# Mutations in a minibinder designed against Cas6f/Csy4

The target is the CRISPR-associated endonuclease Cas6f/Csy4 from Gammaproteobacteria.

Target sequence: MDSYCEVKALPNPEIIQSAVMAELMQTVHALLPAFEGRIGVDFPAYGQQRTLGGIVRLMGTKADIHQLYAQLMNSRTVQDYALLTEPSDIPKQVSHYVCCQRRHTRGNSHFQRLKRRHQGRGTWSDKLEQAMLEKPTLSLSLPYVALKSGSTQQTFLLFIERKPTKHRKIERFNGYGLGLEGSAVPLF

Starting binder sequence: MSEVARLIERLREALEEKFGGSVSEEIRRRAARRGAKAIYKFFYEDPGQSIEEAMREFDRSLNQIPGISEEVKEFMLEQLRKALQ

This is the structural model for those sequences.
């Protein structure tokens, strides 16, 4: 992994940034499977106003990023709503990494399912309930984009957690470029 | 209001004034967005881009708009040339 390019949502009076980011992530998902999990993503503006921000940073080998760049240049969504930067080198001396992972939010239904399971086994207690209520929950808002499944056409939310990490190993990424098994990308 | 948003509105207004009765709103909006992007990129994101490179890139981008006429394309190329001079 030695190259990157960025797709930057342009301000638009008709469409808010989060909607553009959803369309950009849909475009990325359509293109990334051809790269067999070698492309990782970061969101340099992550967390601004509780959003992913307006920048998708795509990282891989020089050959892969050059090919992906050419495909992004032909994207109607990118041409209409975004600025695509030319492939550039990742700095050779990177001291920090970031892991961007899909998360499923836990909510009241998750808590109630756990409670019912423990009650059915006779293991539910006031102490256990209090401990579960005091846990930090992933139901606290994470940035997300609303996407459509290509196979079912149903809308779903893709929640993304972005964390600094000690892992320096770059292994594999899913069809959204999100880390699998703790895979991380250079932070620069 | 960002500089890109201002450029979009100015180009949309120019397109509506010239072609509002003859060219669809969708084509005018897409051309305006791509023109504003070309101007913004030239001045703020790629300081090494030549005017000739910017004009070629914009021409290719306009050609990808389904149903765009030569008149609209020539108008937009003229608008870009004026803005980059």
């Amino acid at each position: 992994m030695d190259s990157y390019c960025e797709v930057k949502a342009l301000p638009n009076p008709e469409i808010i940034q989060s909607a553009v980011m959803a369309e950009l992530m849909q475009t990325v998902h359509a293109l990334l499977p051809a790269f067999e999990g070698r492309i990782g993503v970061d969101f340099p503006a992550y967390g601004q106003q509780r959003t992913l921000g307006g920048i998708v940073r795509l990282m891989g080998t020089k050959a892969d990023i050059h090919q992906l760049y050419a495909q992004l240049m032909n994207s109607r969504t990118v041409q209409d709503y975004a600025l695509l930067t030319e492939p550039s080198d990742i700095p050779k001396q990177v001291s920090h990494y970031v892991c961007c992972q899909r998360r499923h939010t836990r909510g009241n239904s998750h808590f109630q399912r756990l409670k019912r399971r423990h009650q059915g086994r006779g293991t539910w207690s006031d102490k256990l309930e209090q401990a579960m209520l005091e846990k930090p929950t992933l139901s606290l808002s994470l940035p997300y984009v609303a996407l459509k499944s290509g196979s079912t056409q149903q809308t779903f939310l893709l929640f993304i957690e972005r964390k600094p990490t000690k892992h320096r190993k770059i292994e594999r990424f899913n069809g959204y470029g999100l880390g699998l098994e703790g895979s991380a990308v250079p932070l620069f | 209001m960002s500089e890109v948003a201002r450029l979009i509105e100015r180009l949309r207004e120019a397109l509506e004034e010239k072609f509002g009765g003859s060219v669809s709103e969708e084509i005018r909006r897409r051309a305006a967005r791509r023109g504003a992007k070309a101007i913004y990129k030239f001045f703020y994101e790629d300081p090494g881009q030549s005017i000739e490179e910017a004009m070629r890139e914009f021409d290719r981008s306009l050609n990808q708009i389904p149903g765009i006429s030569e008149e609209v394309k020539e108008f937009m190329l003229e608008q870009l040339r004026k803005a980059l001079q």

All structures and binding effects described here are predicted by computation, not measured in a laboratory.

Design 1. R12K/R29K/K82E shortens basic side chains in binder helices 1 and 2 and reverses a charge in helix 4. The starting binder cannot be placed reliably on the target, so the original residues have no assignable contacts. Predicted binding is essentially unchanged. The placement stays uncertain, and the starting design remains the running best.

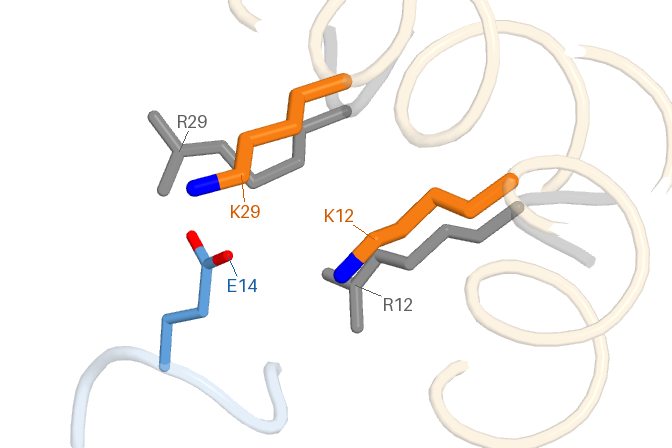
R29K and R12K near target Glu14, with old side chains in gray, new ones in orange and target residues in blue. Dashes in these pictures mark polar contacts in a single prediction; some don't hold up in repeat predictions, and the text doesn't count them.

Design 2. E9Y/R30M/K41E replaces three charged binder residues, none with a known partner: one in helix 1 and two in helix 2. The design ranks lower than the running best. The added aromatic and nonpolar surface yields no defined interface, so contacts cannot explain the decline.

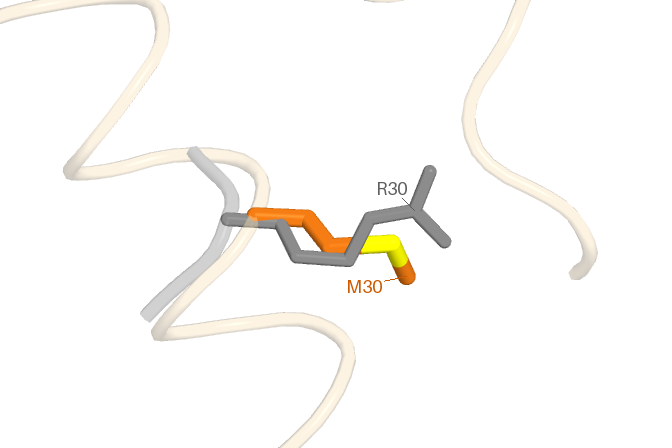
R30M, with the old binder laid onto the new pose and no target residue close enough to draw.

Design 3. E9K/R12I/K37A reverses a charge in binder helix 1 and makes two basic positions nonpolar, again with no established contacts to lose. The combination is computed to be unfavorable. The binder still lacks a dependable position, and the cause is unresolved.

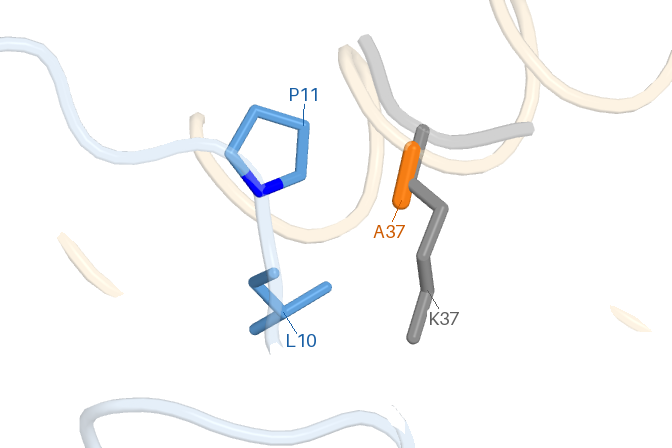
K37A with target Leu10 and Pro11, the old binder laid onto the new pose.

Design 4. I8F/R34E/K41G enlarges a hydrophobic side chain in binder helix 1 and replaces two basic residues in helix 2, all without known partners. Predicted binding is reduced. Glycine can destabilize a helix, but no trustworthy complex emerges to support that explanation.

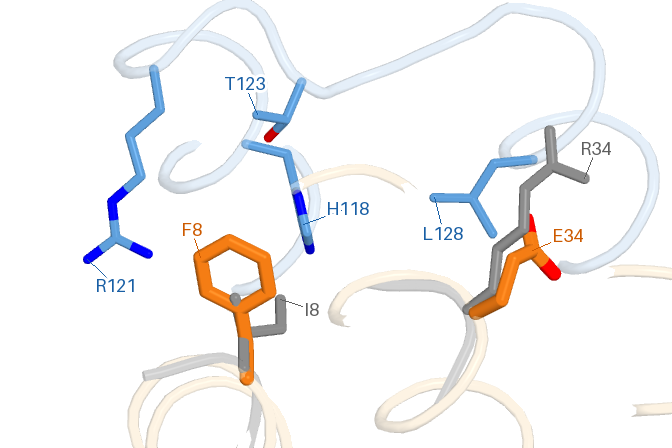
I8F and R34E with target His118, Arg121, Thr123 and Leu128, the old binder laid onto the new pose.

Design 5. E9R/R12Y/R29Q moves a positive charge along binder helix 1, adds an aromatic ring there and neutralizes Arg29 in helix 2. The old residues' contacts are undefined. These mutations are predicted to weaken binding, and the binder's location remains too uncertain to show why.

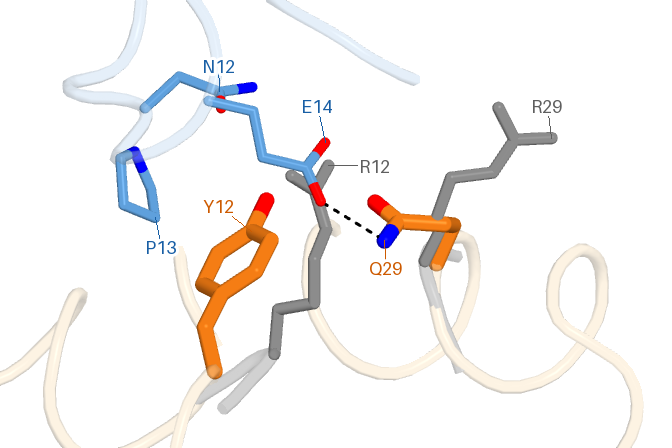
R12Y and R29Q with target Asn12, Pro13 and Glu14, the old binder laid onto the new pose.

Design 6. R29L/K37F/E45V puts hydrophobic side chains at three charged positions along binder helix 2, whose partners are unknown. It ranks lower than the starting design. Making this helix more hydrophobic does not, in this combination, settle it at any site.

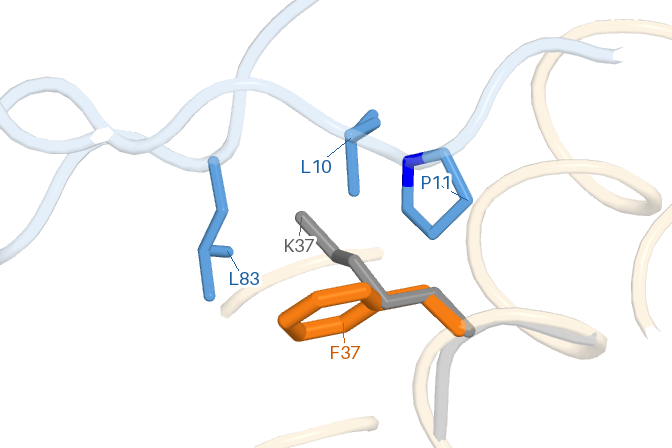
K37F with target Leu10, Pro11 and Leu83, the old binder laid onto the new pose.

Design 7. R29K/R33Y/E45V alters two arginines and a glutamate in binder helix 2, none with assignable contacts. Predicted binding is greatly improved, and this design becomes the running best. A defined interface appears: binder Tyr33 rests against target Asn12, Asp80 and Tyr81 and hydrogen-bonds to target Glu14. Binder Val45 meets target Leu83, while binder Lys29 only grazes target Glu14. Tyrosine plausibly suits this site because its ring supplies packing surface and its hydroxyl can bond to a carboxylate. R29K and E45V appeared separately in designs 1 and 6 without a gain, which points toward Tyr33 but does not isolate it.

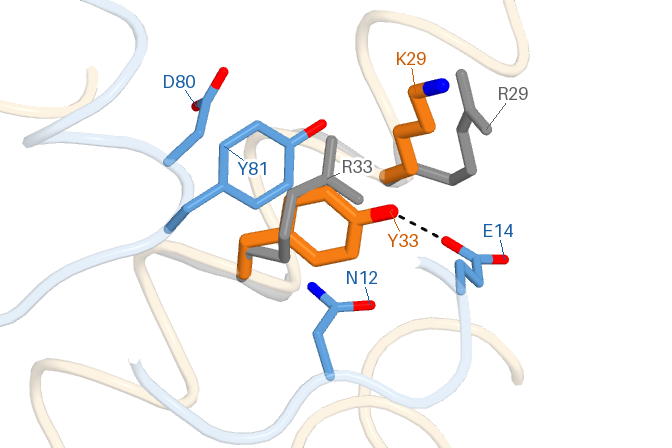
R33Y and R29K with target Asn12, Glu14, Asp80 and Tyr81.

Design 8. A5E/E26D/Q64K changes three binder helices. Binder Ala5 lightly contacts target Pro11 and Pro13, binder Glu26 forms a salt bridge with target Arg76, and binder Gln64, in helix 3, hydrogen-bonds to target Asn74. The design ranks far lower than the running best, and the interface is no longer defined. A charge beside the prolines may be poorly tolerated, or the shorter aspartate may fall short of the arginine.

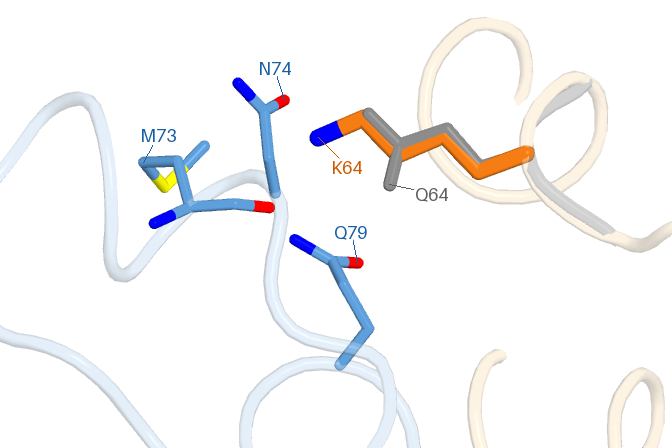
Q64K with target Met73, Asn74 and Gln79, the variant laid onto the earlier design's pose.

Design 9. Y33R/I39V/Q64G removes the binder's ring beside target Asp80 and Tyr81 and its hydrogen bonds to target Glu14 and Asn74. Binder Ile39, in helix 2, has no consistent target contact. The mutations are predicted to impair binding severely, leaving no reliable placement. Arginine could complement the nearby acids, but probably cannot reproduce the packing of tyrosine; glycine may also loosen helix 3.

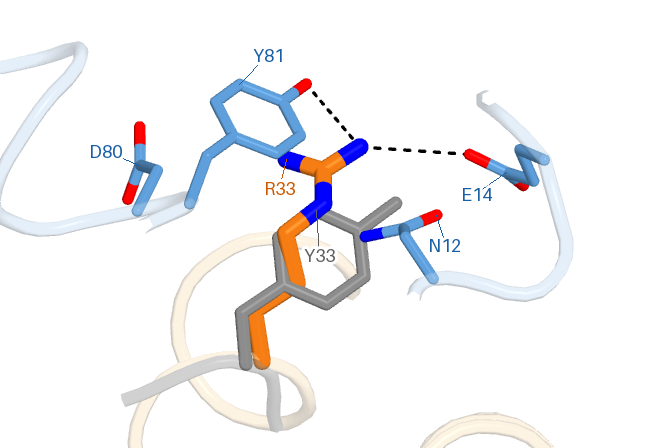
Y33R with target Asn12, Glu14, Asp80 and Tyr81.

Design 10. E9D/Y33W/R34Y replaces binder Glu9, which brushes target Pro13, along with binder Tyr33 and Arg34. That arginine lies against target Gln79 and forms a salt bridge with target Asp80. Predicted binding is sharply reduced, and the docking becomes uncertain. Tryptophan is bulkier than tyrosine and lacks its hydroxyl, while Tyr34 offers no positive charge; either difference could be responsible.

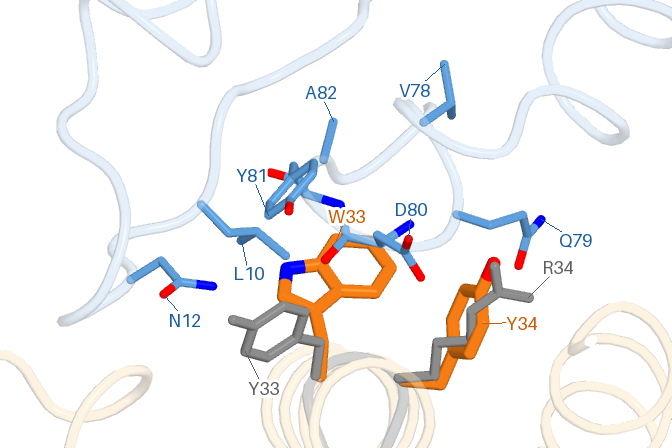
Y33W and R34Y with target Leu10, Asn12 and Val78 through Ala82, the variant laid onto the earlier design's pose.

Design 11. E9W/Y40M/Q64L makes three binder positions more hydrophobic. Glu9 skims target Pro13, Tyr40 in helix 2 leans on target Leu10, and Gln64 bonds to target Asn74. The set is computed to be strongly unfavorable, with no dependable interface. Leucine has no side-chain hydrogen-bonding group, flexible methionine may cover the target leucine less well than a ring, and tryptophan may crowd the proline.

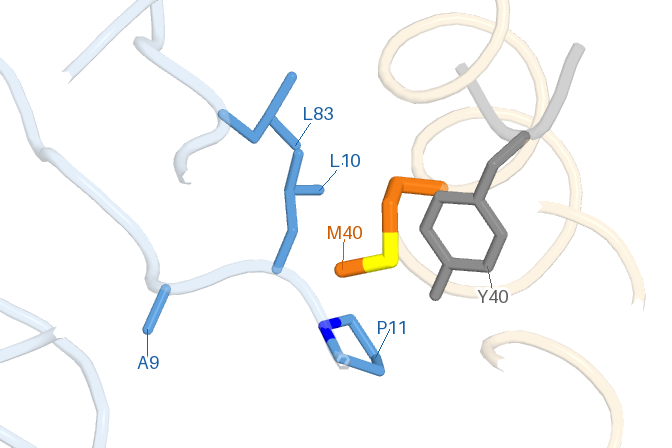
Y40M with target Ala9, Leu10, Pro11 and Leu83.

Design 12. R12Q/Y33R/V45E replaces binder Arg12, which forms a salt bridge with target Glu14. It also restores the starting residues in place of Tyr33 and Val45, the latter in contact with target Leu83. The design ranks much lower and loses its defined position. Plausibly, target Glu14 is deprived of two partners while a charge is brought beside the target leucine.

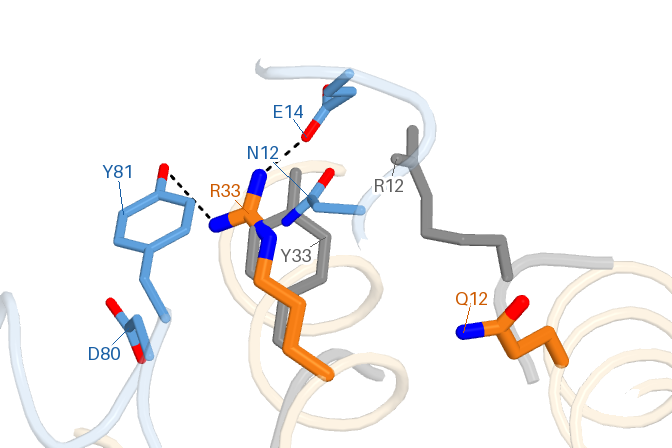
Y33R and R12Q with target Asn12, Glu14, Asp80 and Tyr81.

Design 13. K29L/Y33W/Q64D changes binder Lys29 and Tyr33, both near target Glu14, and binder Gln64, the partner of target Asn74. It is predicted to weaken binding greatly, and no contacts can be assigned. A second decline with Trp33 suggests that aromatic character alone is insufficient, although lost positive charge and added negative charge could also matter near this acidic patch.

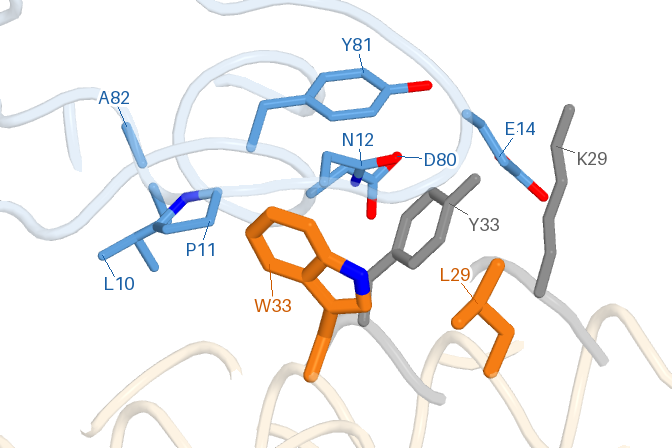
Y33W and K29L with target Leu10, Pro11, Asn12, Glu14, Asp80, Tyr81 and Ala82.

Design 14. E26K/Y33N/R34M replaces binder Tyr33 and the helix 2 residues that form salt bridges with target Arg76 and Asp80. Predicted binding is greatly reduced, and the complex becomes ill-defined. Binder Lys26 would face a like charge, Met34 cannot form an ion pair, and Asn33 is probably too small to fill the tyrosine's place.

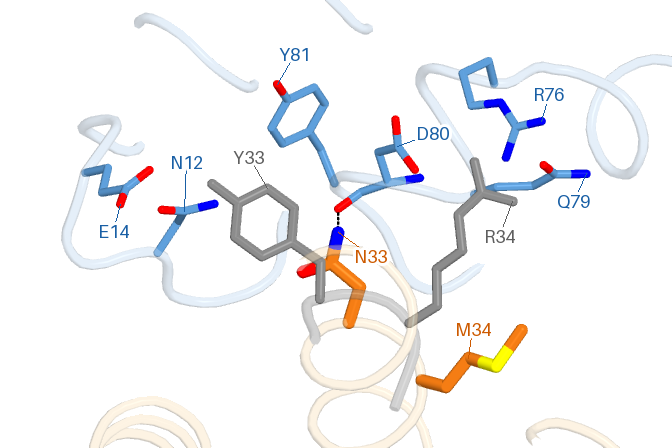
Y33N and R34M with target Asn12, Glu14, Arg76, Gln79, Asp80 and Tyr81.

Design 15. E9L/R12K/Q64K alters the binder's marginal contact with target Pro13, its salt bridge to target Glu14 and its hydrogen bond to target Asn74. Predicted binding is improved, making this the running best. Binder Leu9 now sits against the proline, Lys12 keeps the salt bridge and adds packing with the glutamate, and Lys64 preserves the hydrogen bond. Target Gln79 gains a hydrogen bond from binder Arg34 and loses one from binder Ser61. Extra nonpolar contact with polar pairings retained may explain the gain, though no mutation is isolated. Q64K also occurs in design 8, suggesting that A5E or E26D drove that loss.

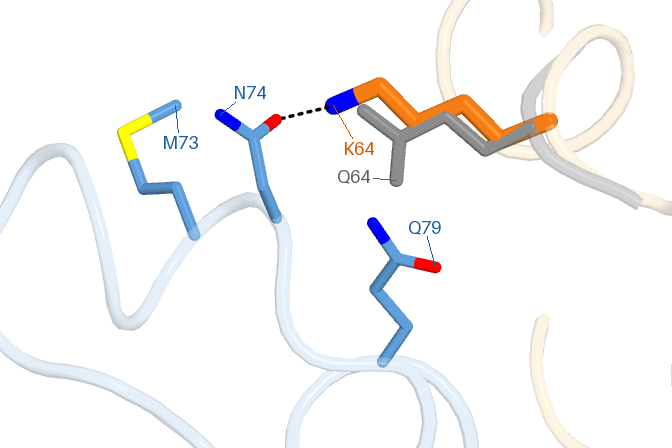
Q64K with target Met73, Asn74 and Gln79.

Design 15 is the best overall. It carries E9L/R12K/R29K/R33Y/E45V/Q64K and ranks far higher than the starting design, with a confidently modelled interface.

Final binder sequence: MSEVARLILRLKEALEEKFGGSVSEEIRKRAAYRGAKAIYKFFYVDPGQSIEEAMREFDRSLNKIPGISEEVKEFMLEQLRKALQ

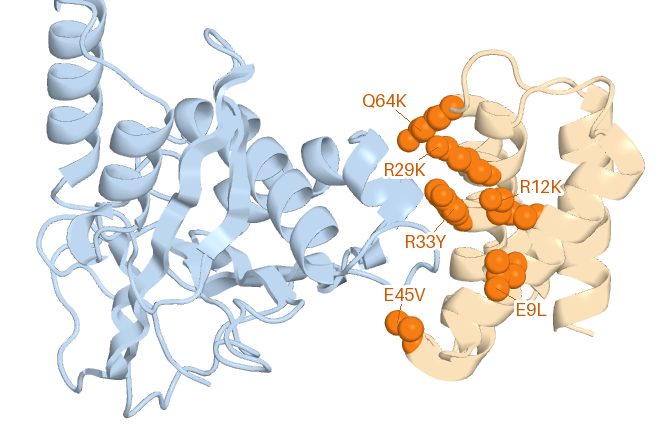
The final complex, with the target in pale blue, the binder in pale orange and side chains that differ from the start as orange spheres.

The predictions favor a binder that spans the target's Leu10–Glu14 loop and its helix and strand from Met73 to Leu83. Tyrosine at binder position 33 appears central, contacting both segments and hydrogen-bonding to target Glu14. Every design that replaces it with arginine, tryptophan or asparagine ranks far lower, though always alongside other mutations.

Around that ring, the models favor basic side chains: binder Lys12 for target Glu14, binder Arg30 and Arg34 for target Asp80, and binder Lys37 for the backbone of target Val78, Gln79 and Ala82. Binder position 64 appears to suit a long hydrogen-bond donor, glutamine or lysine, facing target Asn74. Nonpolar surface from binder Val4, Ile8, Leu9 and Tyr40 covers target Leu10, Pro11 and Pro13.

The predictions argue against losing the tyrosine or stripping positive charge from beside the target's acids and, more tentatively, against placing charge or very bulky rings next to its prolines. Binder Glu25 remains close to target Glu14, a possible repulsion that is untested.